# Mutating an antibody Fv against a glutaredoxin domain-containing protein

The target was a glutaredoxin domain-containing protein from Strongyloidea.

Target sequence: MVISKETPRNEINARIISDIHTHKVVMYSKTYCPYSKKLKKILALYSIKDLKIVELDKEKEMETMQTVLKSITGRSTVPQLFIAGVFVGGHDETRAIEDRGDLRKLLKKAQAL

Starting Fv, numbered sequentially along each chain: VH: QVQLVQSGAEVKKPGSSVKVSCKASGGSIFFSRISWVRQAPGQGLEWMGWIIPFLGRTNYAQKFQGRVIITADESSNTAYMELNSLKSEDTAVYYCAKPGEITSNGRISIDLLGLDIWGQGTMVTVSS VL: DIVLTQTPLSLPVSLGDQASISCRSSQSLDPDIANLFLHWYLQKPGQSPKLLIYKASNRASGVPDRFSGSGSGTDFTLKISRVEAEDLGVYFCSQLQGYTRLTFGAGTKLELK

Computed backbone of the complex, before any changes:
Amino acid sequence: MVISKETPRNEINARIISDIHTHKVVMYSKTYCPYSKKLKKILALYSIKDLKIVELDKEKEMETMQTVLKSITGRSTVPQLFIAGVFVGGHDETRAIEDRGDLRKLLKKAQAL
Amino acid sequence: QVQLVQSGAEVKKPGSSVKVSCKASGGSIFFSRISWVRQAPGQGLEWMGWIIPFLGRTNYAQKFQGRVIITADESSNTAYMELNSLKSEDTAVYYCAKPGEITSNGRISIDLLGLDIWGQGTMVTVSS
Amino acid sequence: DIVLTQTPLSLPVSLGDQASISCRSSQSLDPDIANLFLHWYLQKPGQSPKLLIYKASNRASGVPDRFSGSGSGTDFTLKISRVEAEDLGVYFCSQLQGYTRLTFGAGTKLELK
């Protein structure tokens, strides 16, 4: 069996932390996940500046990245949404924020609109 | 630079409630996690809970669940901690604290609960 | 719950001594990234705690280089290369517990012999 190159876990930590810090909106996703697709539809209501979507199912280091995310957010599932470096939640939490009319306000304060 | 200024000392009777305020200046608390930590005389630090104001999301230590209410008001840039059904054991200095802003563009990263900015503390004395 | 055990609870020193303070967690959610969640504070008498070391080994702004932090997994150490009078007080470690909750150690009082 061919062994893929291994990226040290601290480099994966640094990548995730850097992405969340440097992009205004970051979403961790899997291409096939129905709730990830629903969250993308919510975000598509806006012309979001500096949105990064990371499709974990396309990452060589998927399992390690999910372990790091679980240590940061307490969740092993997708989607996971960050705005201005703050964990918002998954689909259900973001839907609730959108239904209250707060998502537009949050995106504006993050300078993502 | 952000500063946190808390309301003044209070003397309370058992069974009553106290509400301590924590007003920020030099920056908005909207994206911050604001933690409340108390310290009984001669004792260590005890985490009570936190709020993330823009989400309205709170998390309370199990010991205080049901007695503590943490809120925030964006327009006044103030967080509040209310502790109900006070007992003599609640005599302590109560602190609010938050992570510092580390990025050059003012955005706050995932706080990993390093509390860089602390209020001056509020002494609450519960006496019978 | 995760327990943080600090040793010693009291550390008598002479000025100029080396000092070493231990913080041990009863378990770690992910030992490869546990250091991201471990922080040290100094509380001088009558003052609020001050952040000293964050993420196990990073000095907070204005902290002298005689302070150093190290460790990983469940075992962390704070060292002071030469104790000065301004270093006297109580040192606390803290760590994230259950992904969203803080835990503090009981404290180590650094005091003159």
């Amino acid at each position: 069996m061919v062994i893929s190159k291994e990226t040290p876990r601290n480099e994966i930590n640094a990548r995730i932390i850097s992405d969340i810090h440097t992009h205004k909106v970051v979403m961790y996703s899997k291409t096939y996940c129905p709730y990830s697709k629903k969250l993308k539809k919510i975000l598509a209501l806006y012309s979001i500046k500096d949105l990064k979507i990371v499709e974990l199912d396309k990452e060589k280091e998927m399992e390690t990245m999910q372990t790091v995310l679980k240590s940061i957010t307490g969740r092993s599932t997708v989607p996971q949404l960050f705005i201005a470096g703050v964990f918002v939640g998954g689909h259900d939490e973001t839907r609730a924020i959108e239904d209250r009319g707060d998502l537009r306000k949050l995106l504006k304060k993050a300078q993502a609109l | 630079q952000v500063q946190l200024v808390q309301s003044g000392a209070e003397v309370k009777k058992p069974g009553s409630s106290v509400k301590v305020s924590c007003k920020a200046s030099g920056g908005s608390i909207f994206f911050s996690r604001i933690s409340w930590v108390r310290q009984a005389p001669g004792q260590g630090l005890e985490w009570m809970g936190w709020i993330i104001p823009f989400l309205g999301r709170t998390n309370y230590a199990q010991k205080f669940q049901g007695r503590v209410i943490i809120t925030a008001d964006e327009s006044s840039n103030t967080a509040y901690m209310e502790l109900n059904s006070l007992k003599s054991e609640d005599t302590a200095v109560y602190y609010c604290a938050k992570p510092g802003e580390i990025t050059s563009n003012g955005r706050i990263s995932i706080d990993l609960l390093g509390l860089d900015i602390w209020g001056q503390g509020t002494m609450v004395t519960v006496s019978s | 719950d995760i327990v943080l055990t600090q040793t010693p609870l009291s550390l008598p020193v002479s000025l100029g001594d080396q000092a070493s303070i231990s913080c041990r967690s009863s378990q770690s959610l992910d030992p490869d990234i546990a250091n991201l969640f471990l922080h040290w504070y100094l509380q001088k008498p009558g003052q609020s705690p001050k952040l000293l070391i964050y993420k196990a080994s990073n000095r907070a702004s204005g902290v002298p280089d005689r302070f150093s932090g190290s460790g990983s997994g469940t075992d962390f150490t704070l060292k002071i290369s030469r104790v000065e009078a301004e270093d006297l007080g109580v040192y606390f470690c803290s760590q994230l517990q259950g992904y969203t909750r803080l835990t503090f150690g009981a404290g180590t009082k650094l005091e003159l012999k």

All structures and binding effects described here were computed, not measured.

## Heavy-chain R107K + light-chain D30N

Heavy-chain R107 hydrogen-bonded to the backbone of target T22 and lay against K24, while light-chain D30 formed a salt bridge with target R9. R107K + D30N probably left predicted binding just as tight, so the starting Fv remained the template.

K107 rested on target T22, and N30 grazed target T67 and S71. New contacts elsewhere, with target I72, A84 and G85, may have offset the lost polar bonds.

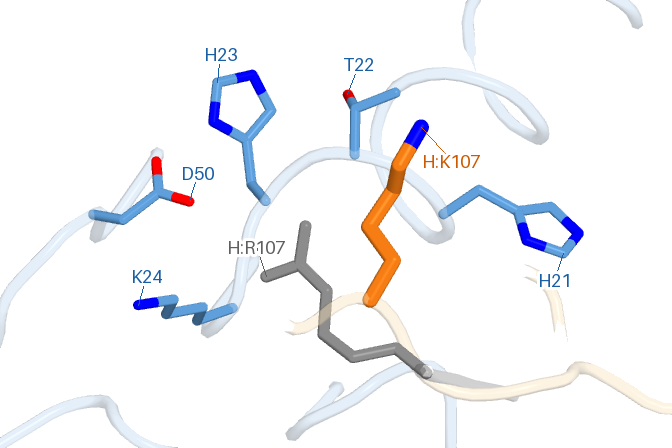
Heavy-chain R107K is shown with the old side chain gray, the new one orange, and target H21, T22, H23, K24 and D50 blue. Only one of the repeated predictions is pictured each time, with dashes for its possible hydrogen bonds; the description keeps to bonds found in a majority of the models.

## Heavy-chain F54D + L55R

In CDR-H2, F54 sat against target V86 and L106, and L55 against target V88. Per the calculations, F54D + L55R appeared to compromise binding severely, and the design was dropped.

The complex could not be modelled reliably. Two charged side chains probably suited this hydrophobic patch poorly.

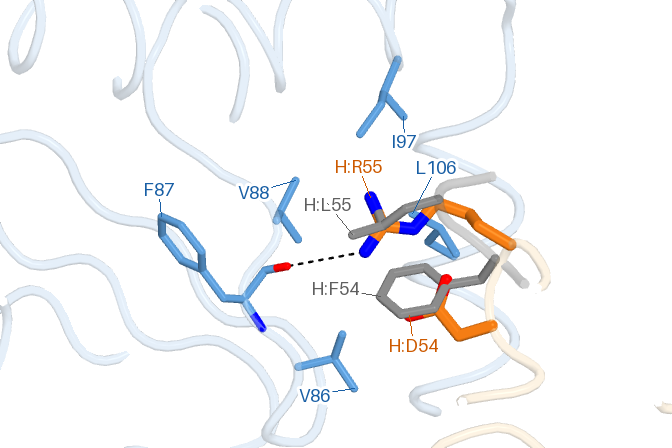
Heavy-chain F54D + L55R is shown with target V86, F87, V88, I97 and L106.

## Heavy-chain F31I + I108S

F31 in CDR-H1 touched target A84, V86, K109 and A110, whereas I108 in CDR-H3 had no stable partner. From what the model said, F31I + I108S likely had no effect on binding, and the template stood.

I31 kept all those contacts except V86, and S108 brushed target H21, A84 and G85. Isoleucine apparently supplied enough nonpolar surface to replace the ring.

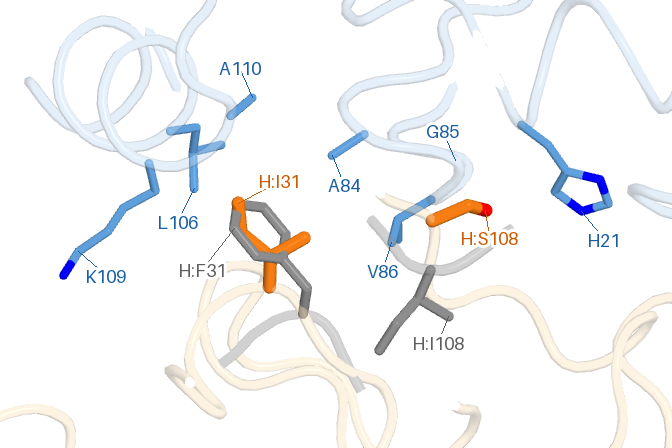
Heavy-chain F31I + I108S is shown with target H21, A84, V86, K109 and A110.

## Heavy-chain R57G + R107S

Both arginines hydrogen-bonded to the target backbone, R57 at F87 and V88, and R107 at T22. The R57G + R107S variant was predicted to bind far worse and was discarded.

No dependable pose emerged. Glycine and serine lack arginine's reach, and glycine may also have loosened CDR-H2.

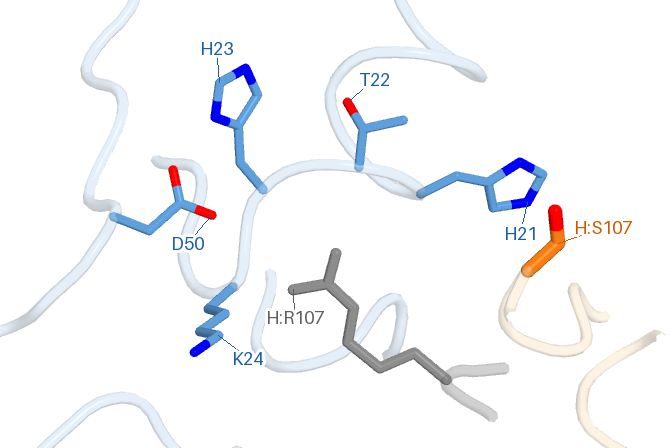
Heavy-chain R107S is overlaid on the template's pose, with target H21, T22, H23, K24 and D50.

## Heavy-chain F30W + F31I

F30 leaned on target K109, which F31 touched along with target A84, V86 and A110. F30W + F31I probably left modelled binding unchanged, and the template was kept.

W30 stayed on target K109, while I31 moved to target L106. Heavy-chain R57 lost its backbone bonds and approached the like-charged target R75, but heavy-chain F54 gained a backbone hydrogen bond to target R100. Gains and losses may have cancelled.

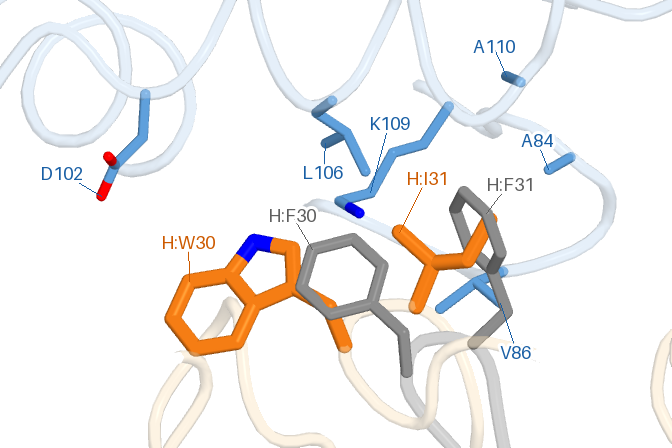
Heavy-chain F30W + F31I is shown with target A84, V86, L106, K109 and A110.

## Heavy-chain I52E + L112F

I52 in CDR-H2 only grazed target V86, and L112 in CDR-H3 made no lasting contact. In the calculations, I52E + L112F appeared to boost binding, and this design became the template.

E52 still grazed target V86, F112 lightly touched target I72, and heavy-chain I102 settled against target H21. The larger ring may have adjusted CDR-H3, but these modest contacts did not clearly explain the gain.

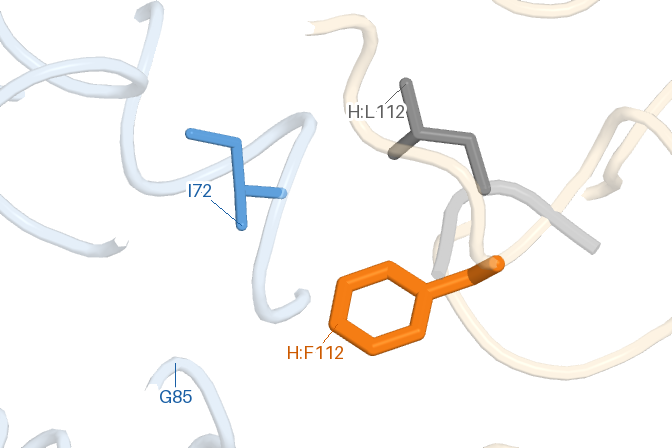
Heavy-chain L112F is shown with target I72 and G85.

## Light-chain I33V + N35F

In CDR-L1, I33 lay against target R9 and S71, while N35 had no consistent partner. According to the model, I33V + N35F likely made no difference to binding, and neither mutation was kept.

The shorter V33 retained only target S71, and F35 did not engage the target. The lost packing on R9 apparently mattered little.

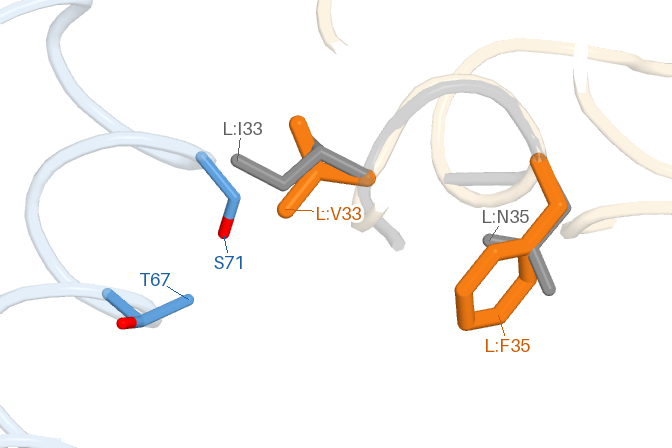
Light-chain I33V + N35F is shown with target T67 and S71, the template overlaid on the new pose.

## Light-chain F37I + L96P

F37 in CDR-L1 rested on target S71, and L96 in CDR-L3 made no persistent contact. The F37I + L96P variant was predicted to bind better and became the template.

I37 kept that contact and P96 made none, but the pose shifted. Light-chain I33 traded target R9 for K70, and light-chain Y99 reached target F87. Light-chain D30 lost its salt bridge to target R9, and heavy-chain E74 left target K109. A smaller side chain and a rigid proline may have helped indirectly by reseating the loops.

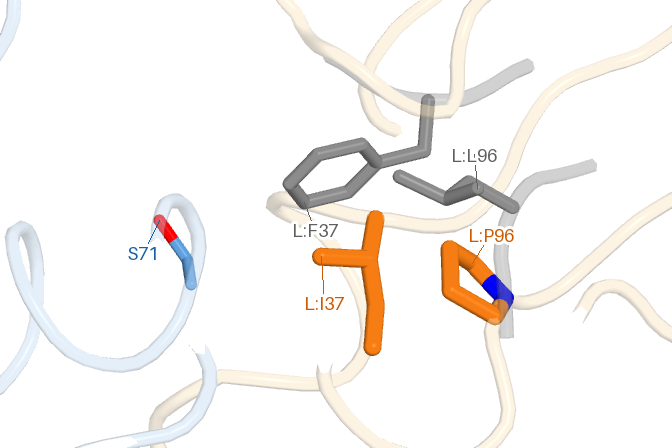
Light-chain F37I + L96P is shown with target S71.

## Heavy-chain R57N + light-chain Y99Q

Heavy-chain R57 bonded to the backbone of target F87 and V88, and light-chain Y99 contacted target I72, T73 and F87. R57N + Y99Q probably weakened predicted binding, so the template stayed.

N57 lost touch with the target, and Q99 kept only target T73. Asparagine was presumably too short to reach the backbone, and polar glutamine a poor partner for the F87 ring.

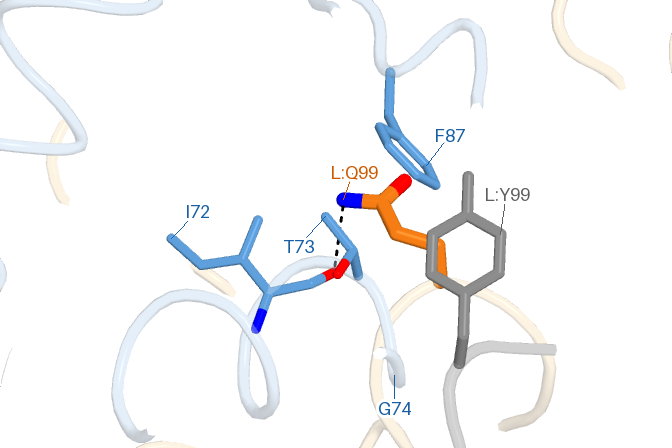
Light-chain Y99Q is shown with target I72, T73, G74 and F87.

## Heavy-chain F30W + R57Y

F30 lay along target K109, and R57 held the backbone of target F87 and V88. Per the predictions, F30W + R57Y appeared to compromise binding, and the design was set aside.

W30 merely brushed target K109 and Y57 found no stable partner, although heavy-chain E52 closed onto target V86. Since an earlier design had tolerated F30W, losing the arginine was the likelier cause.

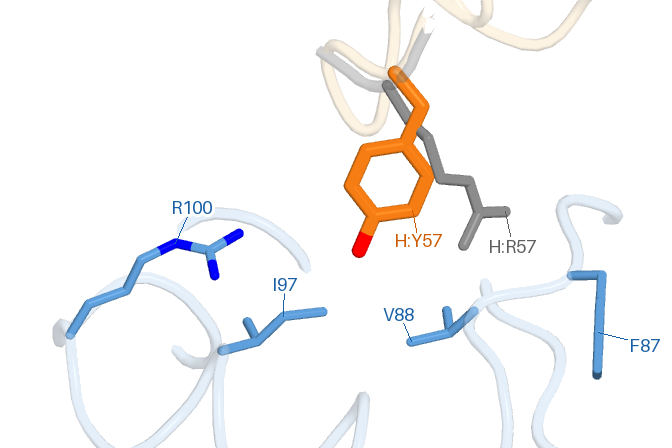
Heavy-chain R57Y is shown with target F87, V88, I97 and R100.

## Light-chain N35F + Y99I

N35 still lacked a steady partner, while Y99 touched target I72, T73 and F87. From what the model said, N35F + Y99I likely enhanced binding, and this design became the template.

F35 now lay against target E6, R9 and N10, I99 kept target F87, and light-chain L36 met target N13. The ring may have covered the nonpolar stems of those helical side chains. It had found no contact alongside I33V, so any benefit probably depended on the shifted pose or neighbouring residues.

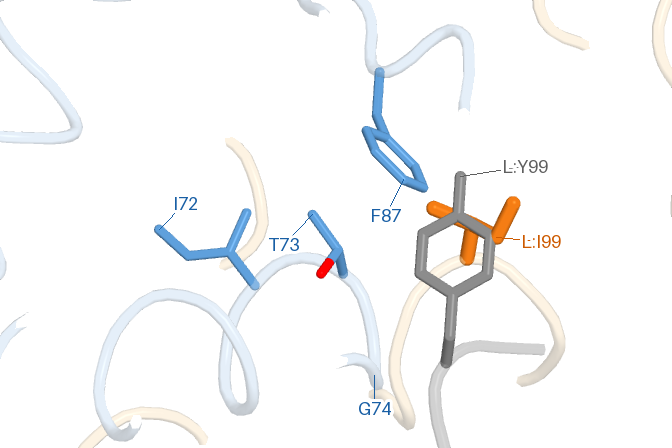
Light-chain Y99I is shown with target I72, T73, G74 and F87.

## Light-chain D30N + I99V

D30 by now formed a salt bridge with target K70, and I99 sat on target F87. The D30N + I99V variant was computed to bind worse and was not kept.

N30 made only a hydrogen bond to target K70, which light-chain I33 no longer touched. V99 exchanged target F87 for S71, T73 and G74. Losing the charge pair, the hydrophobic contact or both could explain the decline.

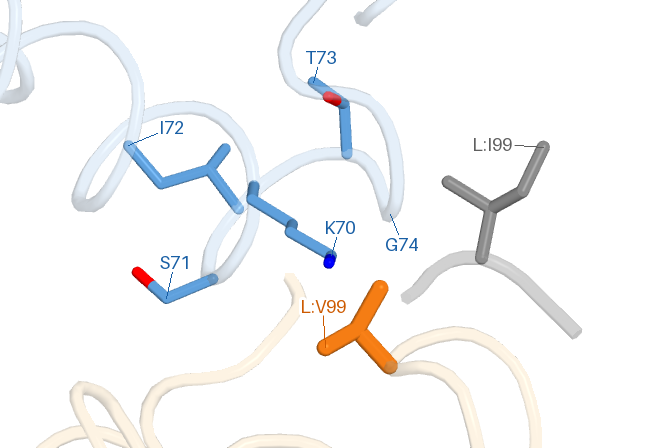
Light-chain I99V is shown with target K70, S71, I72, T73 and G74, the template overlaid on the new pose.

## Heavy-chain F54Q + light-chain F35D

Heavy-chain F54 nestled among target I83, V86 and L106, and light-chain F35 covered target E6, R9 and N10. F54Q + F35D probably left predicted binding far weaker, and the template was retained.

The model gave no trustworthy pose. As with F54D, a polar residue likely suited the hydrophobic patch badly, and D35 may also have repelled target E6.

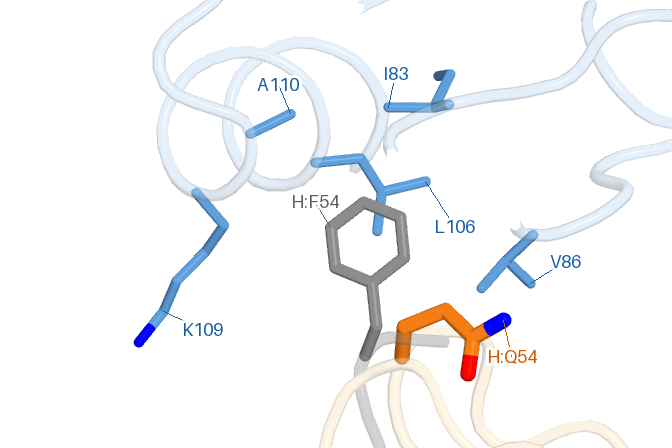
Heavy-chain F54Q is shown with target I83, V86, L106, K109 and A110.

## Heavy-chain F31V + light-chain I33N

Heavy-chain F31 touched target A84 and A110, and light-chain I33 lay across target T67, K70 and S71. In the calculations, F31V + I33N appeared to compromise binding greatly, so the template stood.

V31 only skimmed target A84 and V86, and N33 disengaged. The pose shifted, costing neighbouring CDR-L1 residues a backbone hydrogen bond to target R9 and packing on target E6 and S71. Smaller nonpolar residues had been tolerated at both positions, making polar asparagine a plausible cause, though valine may also have been too short at heavy-chain 31.

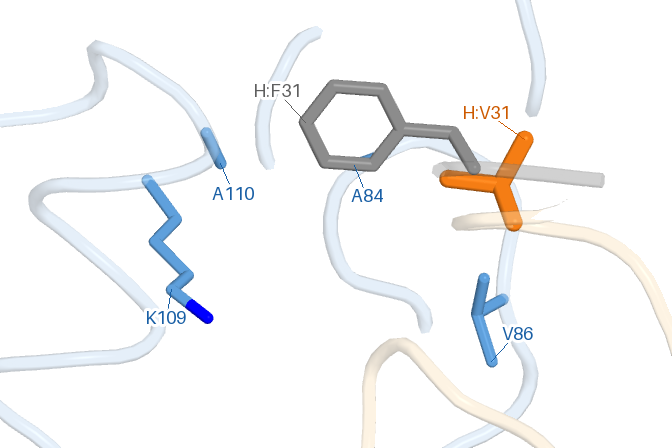
Heavy-chain F31V is shown with target A84, V86, K109 and A110.

## Heavy-chain I52E + L112F with light-chain N35F + F37I + L96P + Y99I

The best design carried these mutations and was predicted to bind far better than the starting Fv, with a confidently modelled interface.

Final Fv: VH: QVQLVQSGAEVKKPGSSVKVSCKASGGSIFFSRISWVRQAPGQGLEWMGWIEPFLGRTNYAQKFQGRVIITADESSNTAYMELNSLKSEDTAVYYCAKPGEITSNGRISIDFLGLDIWGQGTMVTVSS VL: DIVLTQTPLSLPVSLGDQASISCRSSQSLDPDIAFLILHWYLQKPGQSPKLLIYKASNRASGVPDRFSGSGSGTDFTLKISRVEAEDLGVYFCSQPQGITRLTFGAGTKLELK

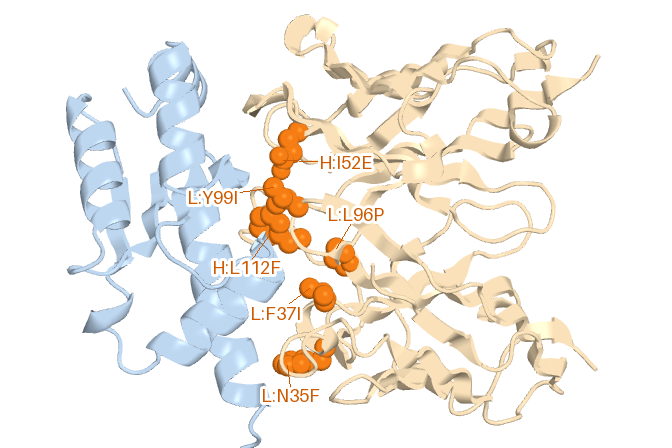
The final complex is shown with the target pale blue, the binder pale orange and the mutated side chains as orange spheres.

## What the predictions favored

Mutations came in pairs, so preferences at single positions remained inferences. On the heavy chain, the predictions favored hydrophobic residues at 54 and 55 over the patch formed by target I83, V86, V88 and L106, and arginine at 57 within reach of the target F87 backbone. Position 31 accepted phenylalanine or isoleucine. In the final design, F112 met target I17, I20 and I72, while heavy-chain I102 and D111 engaged target H21.

On the light chain, they favored aspartates at 30 and 32 facing target K70 and R9, a nonpolar residue at 33, and phenylalanine at 35 in the shifted pose. They also favored I37 together with P96, and a hydrophobic residue at 99 long enough to reach target F87.

The changes to avoid were those seen in designs with weaker predicted binding: polar or charged replacements at heavy-chain 54 and 55 or light-chain 33, aspartate at light-chain 35, glutamine or valine at light-chain 99, and every tested replacement of heavy-chain R57.